# Designing an antibody Fv against ferredoxin

The target is ferredoxin: MQKVIHERDKCIGCGACAAVCPDFFEMGDDGKSVLKGGKKVGKDFELTVKDAGCCKDAENACPVQIIHVK

The starting Fv, numbered sequentially along its heavy (H:) and light (L:) chains: VH: QVQLVQSGAEVKKPGASVKVSCKASGYTFTSYFIHWVRQAPGQGLEWMGTIYPKSGVSNYAQKFQGRVSMTRDTSTSTVYMELSSLRYEDTAVYYCARDLKKKKGGKLRLFNNALAYWGQGTLVTVSS VL: QSVLTQPASVSGSPGQSITISCTGTSSDVGYLEYVSWYQQHPGKAPKLMIYEASERPSGVSSRFSGSKSGNTASLTISGLQAEDEADYYCFSFLSGGQLVFGGGTKLTVL

Here is the predicted structure of the unmutated complex.
Amino acid sequence: MQKVIHERDKCIGCGACAAVCPDFFEMGDDGKSVLKGGKKVGKDFELTVKDAGCCKDAENACPVQIIHVK
Amino acid sequence: QVQLVQSGAEVKKPGASVKVSCKASGYTFTSYFIHWVRQAPGQGLEWMGTIYPKSGVSNYAQKFQGRVSMTRDTSTSTVYMELSSLRYEDTAVYYCARDLKKKKGGKLRLFNNALAYWGQGTLVTVSS
Amino acid sequence: QSVLTQPASVSGSPGQSITISCTGTSSDVGYLEYVSWYQQHPGKAPKLMIYEASERPSGVSSRFSGSKSGNTASLTISGLQAEDEADYYCFSFLSGGQLVFGGGTKLTVL
């Protein structure tokens, strides 16, 4: 199982993660990205999946480095 | 030798559409963001939007939302920008530009807001 | 709406240093961490001079340096040369994920 962590409160809304990884990320109405299916854990959003797929690409694309694949 | 080669100059009437191409070579086409930037005669640079060629997903500047479409063809390593409902003020040179890929702290960053490689520009003239 | 404001023109003599400012009107000062600067000679495509506020790409003279403080990013050109006469643009994120160029600064070398 893999865990995807999204520090959404630190997102600047550049749209890069949604562009590289539309299966897991989309842009929210407030202009920040949303981890699809993410559960709020503290200030962050987390998703546990068997295969994180393109989330590593999203981790690499984020200019503020707030996406983590563990 | 990264190259971005754009299609030739175009003359259009108000209300028409224009589609500018940007053919990439010398790198892995699908792995880098491409931006479109225009410049009206005697004016500054204006960001129009970006596309990630692997996914085909675009992000447009609000000013152009509804009039611009950015697409790609991975088989020809070409991105396209189409601007519809042309007006006289759309007369400009249109550039494609590739974002930089940077390695920082052992991590590869793909979106850096750093337009390192530019096409030669395409003049689009809108006149009656 | 956030706007990146640059002076319309600056001038200097050969050998001097000059600074071009780029000031955001938004309270989101963090966006200037990702400011990039472009030089454009007449009839040419822009050239990337600085990215990430202060990073210099390969092949750009060390006479060009970038910095930021508060809501202002700065491009400094030391040892001014005639060929530095060009237009200069800053480029960065706005609030809500939009990208914008500053209005541009014409540098004249006297």
């Amino acid at each position: 199982m893999q865990k995807v962590i999204h520090e959404r409160d630190k997102c600047i809304g550049c749209g890069a993660c949604a562009a590289v990884c539309p299966d897991f990320f989309e842009m929210g109405d407030d202009g920040k990205s949303v981890l699809k299916g993410g559960k709020k854990v503290g200030k962050d959003f987390e998703l546990t999946v068997k295969d994180a797929g393109c989330c590593k690409d999203a981790e690499n694309a984020c200019p503020v480095q707030i996406i983590h694949v563990k | 030798q990264v190259q971005l080669v754009q299609s030739g100059a175009e003359v259009k009437k108000p209300g028409a559409s224009v589609k500018v191409s940007c053919k990439a070579s010398g790198y892995t086409f699908t792995s880098y963001f491409i931006h479109w930037v225009r410049q009206a005669p005697g004016q500054g640079l204006e960001w129009m939007g970006t596309i990630y060629p692997k996914s085909g997903v675009s992000n447009y500047a609000q000013k152009f939302q509804g009039r611009v479409s950015m697409t790609r063809d991975t088989s020809t390593s070409t991105v396209y920008m189409e601007l519809s409902s042309l007006r006289y003020e759309d007369t400009a040179v249109y550039y494609c530009a590739r974002d930089l890929k940077k390695k920082k702290g052992g991590k590869l960053r793909l979106f850096n807001n750093a337009l390192a490689y530019w096409g030669q520009g395409t003049l689009v003239t809108v006149s009656s | 709406q956030s706007v990146l404001t640059q002076p319309a023109s600056v001038s200097g003599s050969p050998g001097q240093s000059i600074t071009i400012s780029c000031t955001g009107t938004s309270s989101d000062v963090g966006y200037l961490e990702y400011v990039s600067w472009y030089q454009q000679h007449p009839g040419k495509a822009p050239k990337l001079m600085i990215y990430e506020a202060s990073e210099r790409p390969s092949g750009v003279s060390s006479r060009f340096s970038g910095s930021k403080s508060g809501n202002t990013a700065s491009l400094t050109i030391s040892g001014l040369q005639a060929e530095d006469e060009a237009d200069y643009y800053c480029f960065s994120f706005l609030s809500g994920g939009q990208l914008v160029f500053g209005g541009g600064t014409k540098l004249t070398v006297l």

The structures and binding effects described here are computed, and however plausible, none has been measured.

## 1. Heavy-chain position 55

The substitution H:S55→T, in CDR-H2, is predicted to strengthen binding. Serine hydrogen-bonds to the backbone of the target's A19 and rests against P22. Threonine does both and also reaches V20, so the gain probably comes from adding a methyl group to a nonpolar patch without giving up the hydroxyl. This variant becomes the parent sequence, on which further substitutions are made.

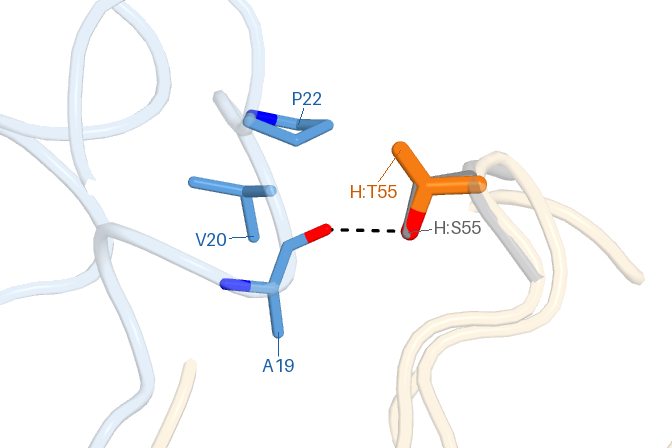
H:S55→T beside A19, V20 and P22, with the old side chain gray, the new one orange and target residues blue. The close-ups each come from a single predicted structure, whose polar contacts are dashed; the description keeps to bonds found in a majority of the models.

## 2. Light-chain positions 93 and 97

Together, L:F93→Y and L:G97→A in CDR-L3 are predicted to strengthen binding. The tyrosine keeps phenylalanine's contacts with I12 and C14 and adds P63, while alanine preserves the backbone hydrogen bond to G13. Neighboring L:G96 gains backbone bonds to G13 and G31, although H:F111 loses A16. A better-seated loop may explain the gain, and both substitutions are kept.

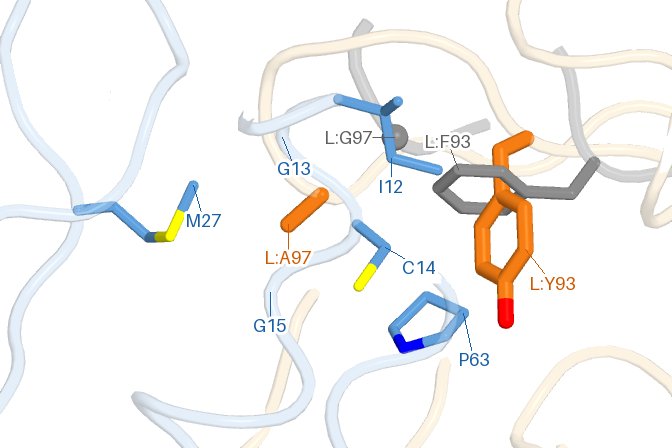
L:F93→Y and L:G97→A near I12, G13, C14 and P63.

## 3. Heavy-chain position 107, light-chain positions 94 and 95

Combining H:K107→I, L:L94→Y and L:S95→T is predicted to weaken binding. Isoleucine removes a positive charge from beside the target's K56 but only grazes N60 and Q65. Both CDR-L3 positions remain at the fringe of I12 and G13, and H:F111 gains packing against C14 and A16. These contacts do not explain the loss. The parent sequence stays.

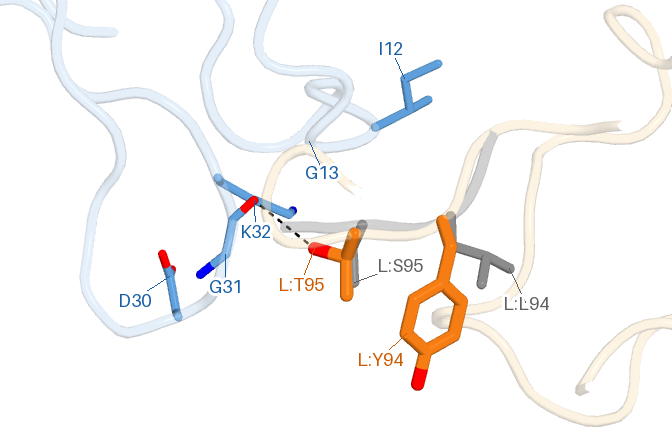
L:S95→T and L:L94→Y near I12, G13, D30 and G31.

## 4. Heavy-chain position 33, light-chain position 96

With H:F33→D and L:G96→E, binding is predicted to weaken sharply, and the variant is dropped. No reliable complex emerges, so only the old contacts can guide us. H:F33, in CDR-H1, covers A16, A19 and V20, a nonpolar surface ill suited to a carboxylate. L:G96 lies close against the backbone of G13 and G31, where glutamate could be crowded or repelled by D29 and D30. Either substitution might be responsible.

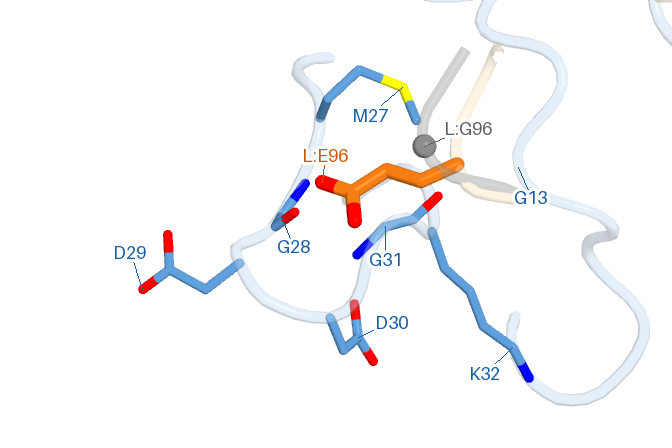
L:G96→E, with the variant laid onto the earlier design's pose, near G13 and D29 to K32.

## 5. Light-chain position 97

On its own, L:A97→L is predicted to weaken binding severely, leaving the binding pose uncertain. Alanine's backbone hydrogen-bonds to G13, which requires the two chains to approach closely. There is apparently room for a methyl group here but not for leucine's branched side chain. Alanine stays.

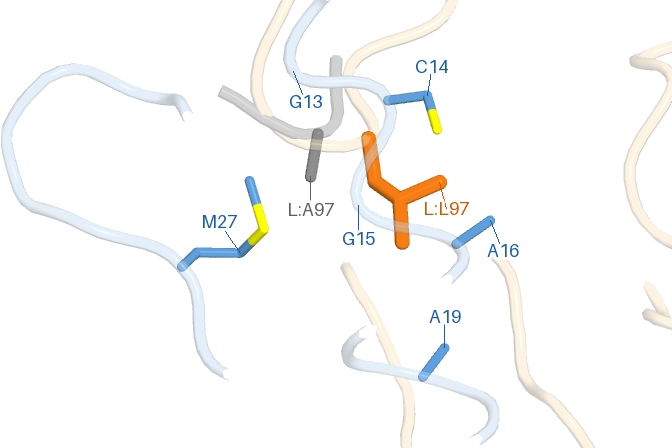
L:A97→L near G13, C14, G15, A16 and M27.

## 6. Light-chain positions 30 and 34

The CDR-L1 pair L:G30→R and L:Y34→F is predicted to strengthen binding and joins the parent sequence. Glycine has no lasting contact, whereas arginine hydrogen-bonds to the backbone of K10 and lies against I12. Phenylalanine gives up tyrosine's hydrogen bond to the P63 backbone, keeps the packing on P63 and V64, and adds I12. L:Y31 also gains a bond to the I12 backbone. Closer enclosure of I12 may be the shared benefit.

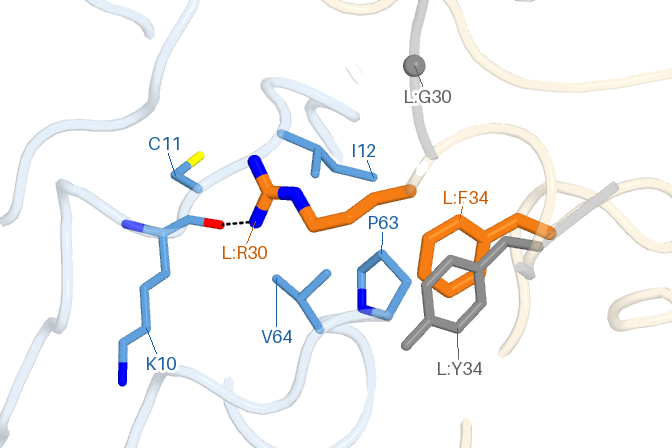
L:Y34→F and L:G30→R around K10, I12, P63 and V64.

## 7. Heavy-chain position 52, light-chain position 30

Pairing H:Y52→N with L:R30→L is predicted to weaken binding greatly, so neither is kept. The CDR-H2 tyrosine packs against A19 and V20, which the shorter, polar asparagine hardly reaches. H:F33 also loses A16 and H:T55 loses V20, suggesting that the ring supports a whole cluster. Leucine, meanwhile, makes neither of arginine's contacts with K10 and I12.

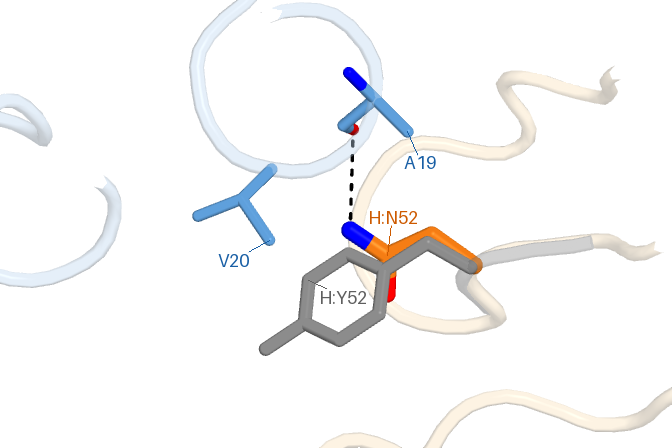
H:Y52→N beside A19 and V20.

## 8. Heavy-chain position 33, light-chain position 94

The variant carrying H:F33→V and L:L94→I is predicted to weaken binding drastically and is set aside. Its pose cannot be modelled reliably. L:L94 only brushes I12 and G13, so suspicion falls on the loss of H:F33 from A16, A19 and V20. Valine is nonpolar but probably too small to span that surface, although the second substitution prevents firm attribution.

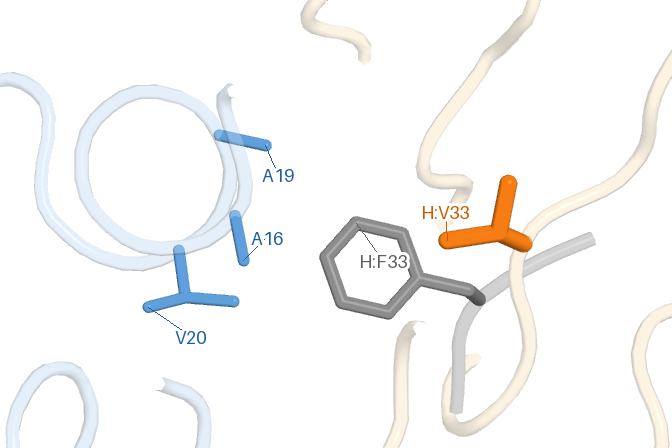
H:F33→V beside A16, A19 and V20.

## 9. Heavy-chain positions 108 and 111, light-chain position 29

The substitutions H:L108→E, H:F111→I and L:V29→G are jointly predicted to strengthen binding, and all are carried forward. In CDR-H3, leucine's packing on N60 fades to a glancing touch with glutamate. The other two positions have no persistent target contact before or after. The contacts therefore offer no explanation, though loop shape or overall charge might matter.

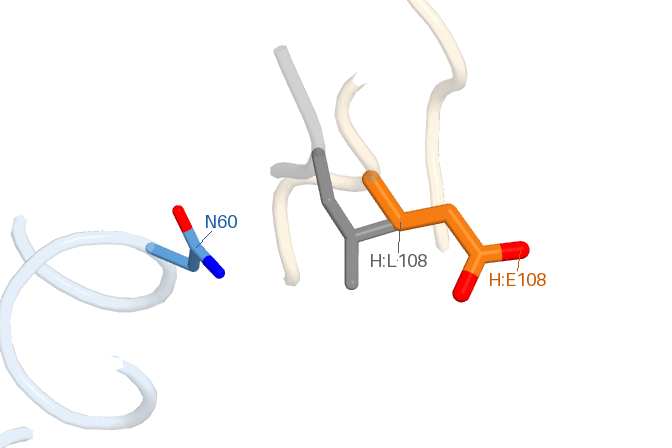
H:L108→E beside N60.

## 10. Heavy-chain position 57, light-chain position 95

For H:V57→P with L:S95→T, the prediction is much weaker binding, and the parent sequence stands. Valine, in CDR-H2, touches both A19 and P22. Proline keeps only P22, and H:T55 loses V20, perhaps because proline's constrained backbone reshapes the loop. L:T95 turns serine's faint contact into a hydrogen bond to the G31 backbone, but that gain does not rescue the pair.

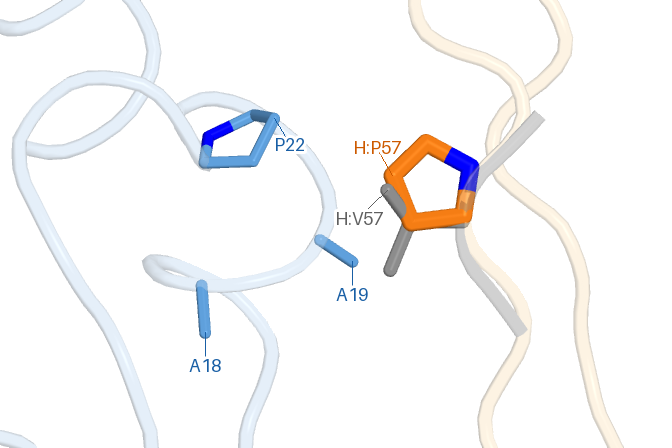
H:V57→P near A18, A19 and P22.

## 11. Heavy-chain position 110, light-chain positions 31 and 93

Taken together, H:L110→K, L:Y31→F and L:Y93→S are predicted to weaken binding substantially, and are discarded. Lysine retains leucine's backbone bond to N60 and contact with A61, and adds V20, but brings a charge to a nonpolar surface. L:F31 still packs on I12 but lacks tyrosine's hydrogen bond to its backbone. Serine scarcely reaches I12 and C14 and loses P63. Losing that ring is a plausible cause, though all three could contribute.

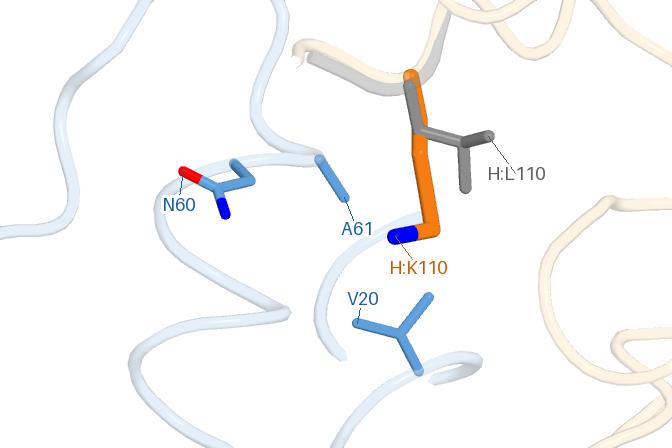
H:L110→K near V20, N60 and A61.

## 12. Heavy-chain positions 110 and 112

When H:L110→N accompanies H:N112→W, binding is predicted to weaken markedly. Asparagine at 110 loses both the backbone bond to N60 and the firm contact with A61. Tryptophan packs against C14, G15 and A16, where the original asparagine only skims A16. Its bulk may displace CDR-H3, or its new contacts may simply fail to repay the lost anchor. Neither substitution is adopted.

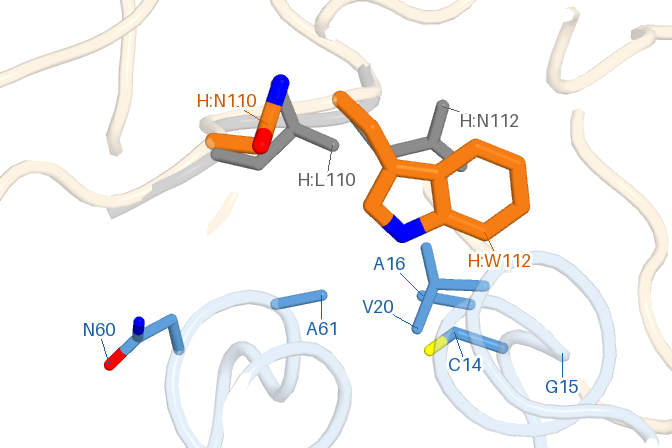
H:N112→W and H:L110→N near C14, G15, A16, N60 and A61.

## 13. Heavy-chain position 54, light-chain position 93

H:K54→R and L:Y93→F are predicted to leave binding about unchanged, so the parent sequence is retained. Arginine, though still positive, does not maintain lysine's salt bridge from CDR-H2 to D57. Phenylalanine covers I12, C14 and P63 just as tyrosine does. Unless the effects cancel, the salt bridge is dispensable and the ring at 93 matters more than its hydroxyl.

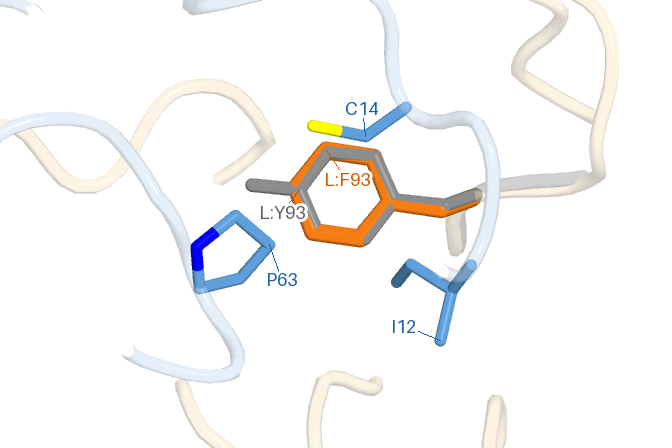
L:Y93→F against I12, C14 and P63.

## 14. Heavy-chain position 107, light-chain position 30

With H:K107→Q and L:R30→F, predicted binding holds roughly level, and the variant is not taken forward. Glutamine removes the like charge near K56 and makes only light contact there and at N60. Phenylalanine loses arginine's hold on K10 and I12, and L:Y31 loses its bond to I12. Charge relief may offset these losses, or both may be minor. Since L:R30 can be lost here without a net penalty, H:Y52→N looks the likelier cause of the drop in variant 7.

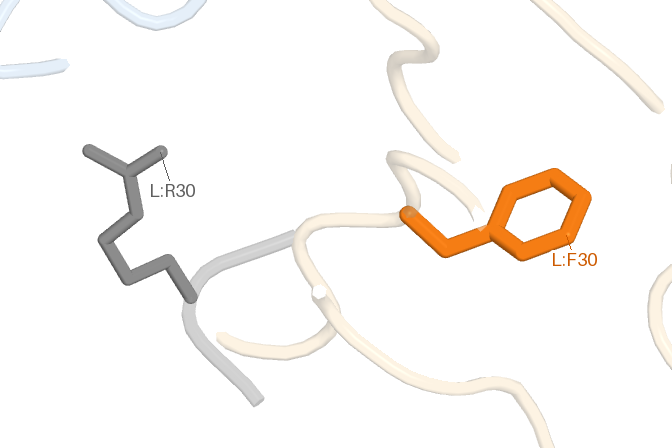
L:R30→F, with the old binder laid onto the new pose and no target residue close enough to be drawn.

## 15. Heavy-chain position 55, light-chain position 97

The combination of H:T55→I and L:A97→S is predicted to weaken binding severely, with no dependable pose, and is rejected. Isoleucine lacks the hydroxyl that presumably bonds to the A19 backbone, and needs more room beside V20 and P22. Serine adds a polar group at the close approach to G13. Both sites appear tightly fitted, and their effects cannot be separated.

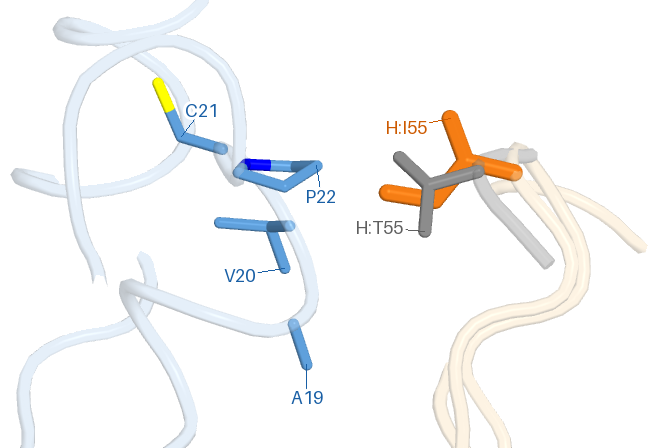
H:T55→I near A19, V20, C21 and P22.

## 16. Heavy-chain position 112, light-chain position 99

Introducing H:N112→L and L:L99→Q is predicted to strengthen binding, and both are kept. Leucine turns asparagine's marginal touch on A16 into proper packing, plausibly because a medium-sized nonpolar side chain suits that methyl group. Position 99, in CDR-L3, has no stable target contact with either residue, though an indirect contribution remains possible.

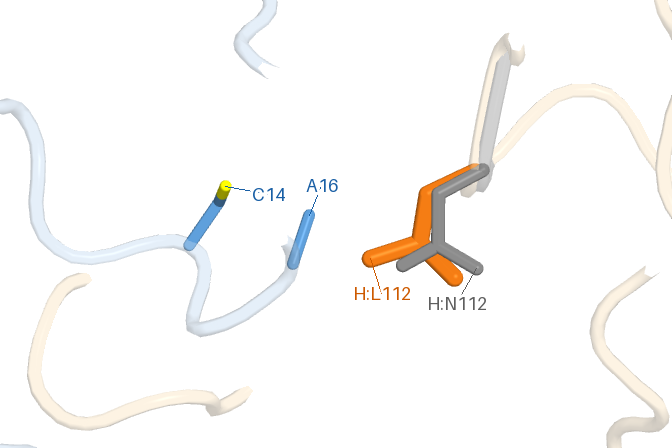
H:N112→L beside C14 and A16.

## The resulting design

Variant 16 is the best overall, with a confidently modelled interface and far stronger predicted binding than the start. It carries H:S55→T, H:L108→E, H:F111→I, H:N112→L, L:V29→G, L:G30→R, L:Y34→F, L:F93→Y, L:G97→A and L:L99→Q.

Its sequence is: VH: QVQLVQSGAEVKKPGASVKVSCKASGYTFTSYFIHWVRQAPGQGLEWMGTIYPKTGVSNYAQKFQGRVSMTRDTSTSTVYMELSSLRYEDTAVYYCARDLKKKKGGKERLILNALAYWGQGTLVTVSS VL: QSVLTQPASVSGSPGQSITISCTGTSSDGRYLEFVSWYQQHPGKAPKLMIYEASERPSGVSSRFSGSKSGNTASLTISGLQAEDEADYYCFSYLSGAQQVFGGGTKLTVL

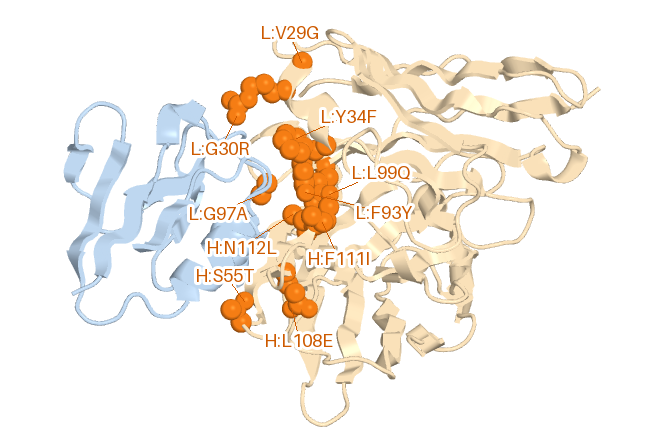
The whole final complex, with the target pale blue, the binder pale orange and side chains that differ from the start as orange spheres.

## What ferredoxin wants from a binder

The predictions favor covering two nonpolar patches while hydrogen-bonding to the target's exposed backbone. Over A16, A19, V20 and P22, they favor aromatic rings at H:33 and H:52, threonine at H:55, valine at H:57 and leucine at H:112. Alongside, H:L110 meets A61 and anchors to the N60 backbone. Around I12, C14, P63 and V64, they favor rings at L:31, L:34 and L:93, with small residues at L:96 and L:97 letting the backbone approach G13 and G31.

The charged contacts of H:K54 and L:R30 appear more negotiable. The changes to avoid are bulk at L:97, a large acidic residue at L:96, smaller replacements for the central rings, proline at H:57, and loss of the hydroxyl at H:55 or the leucine at H:110. Only the preference for threonine over serine at H:55 and the penalty for leucine at L:97 rest on single substitutions; the rest is inferred from combinations.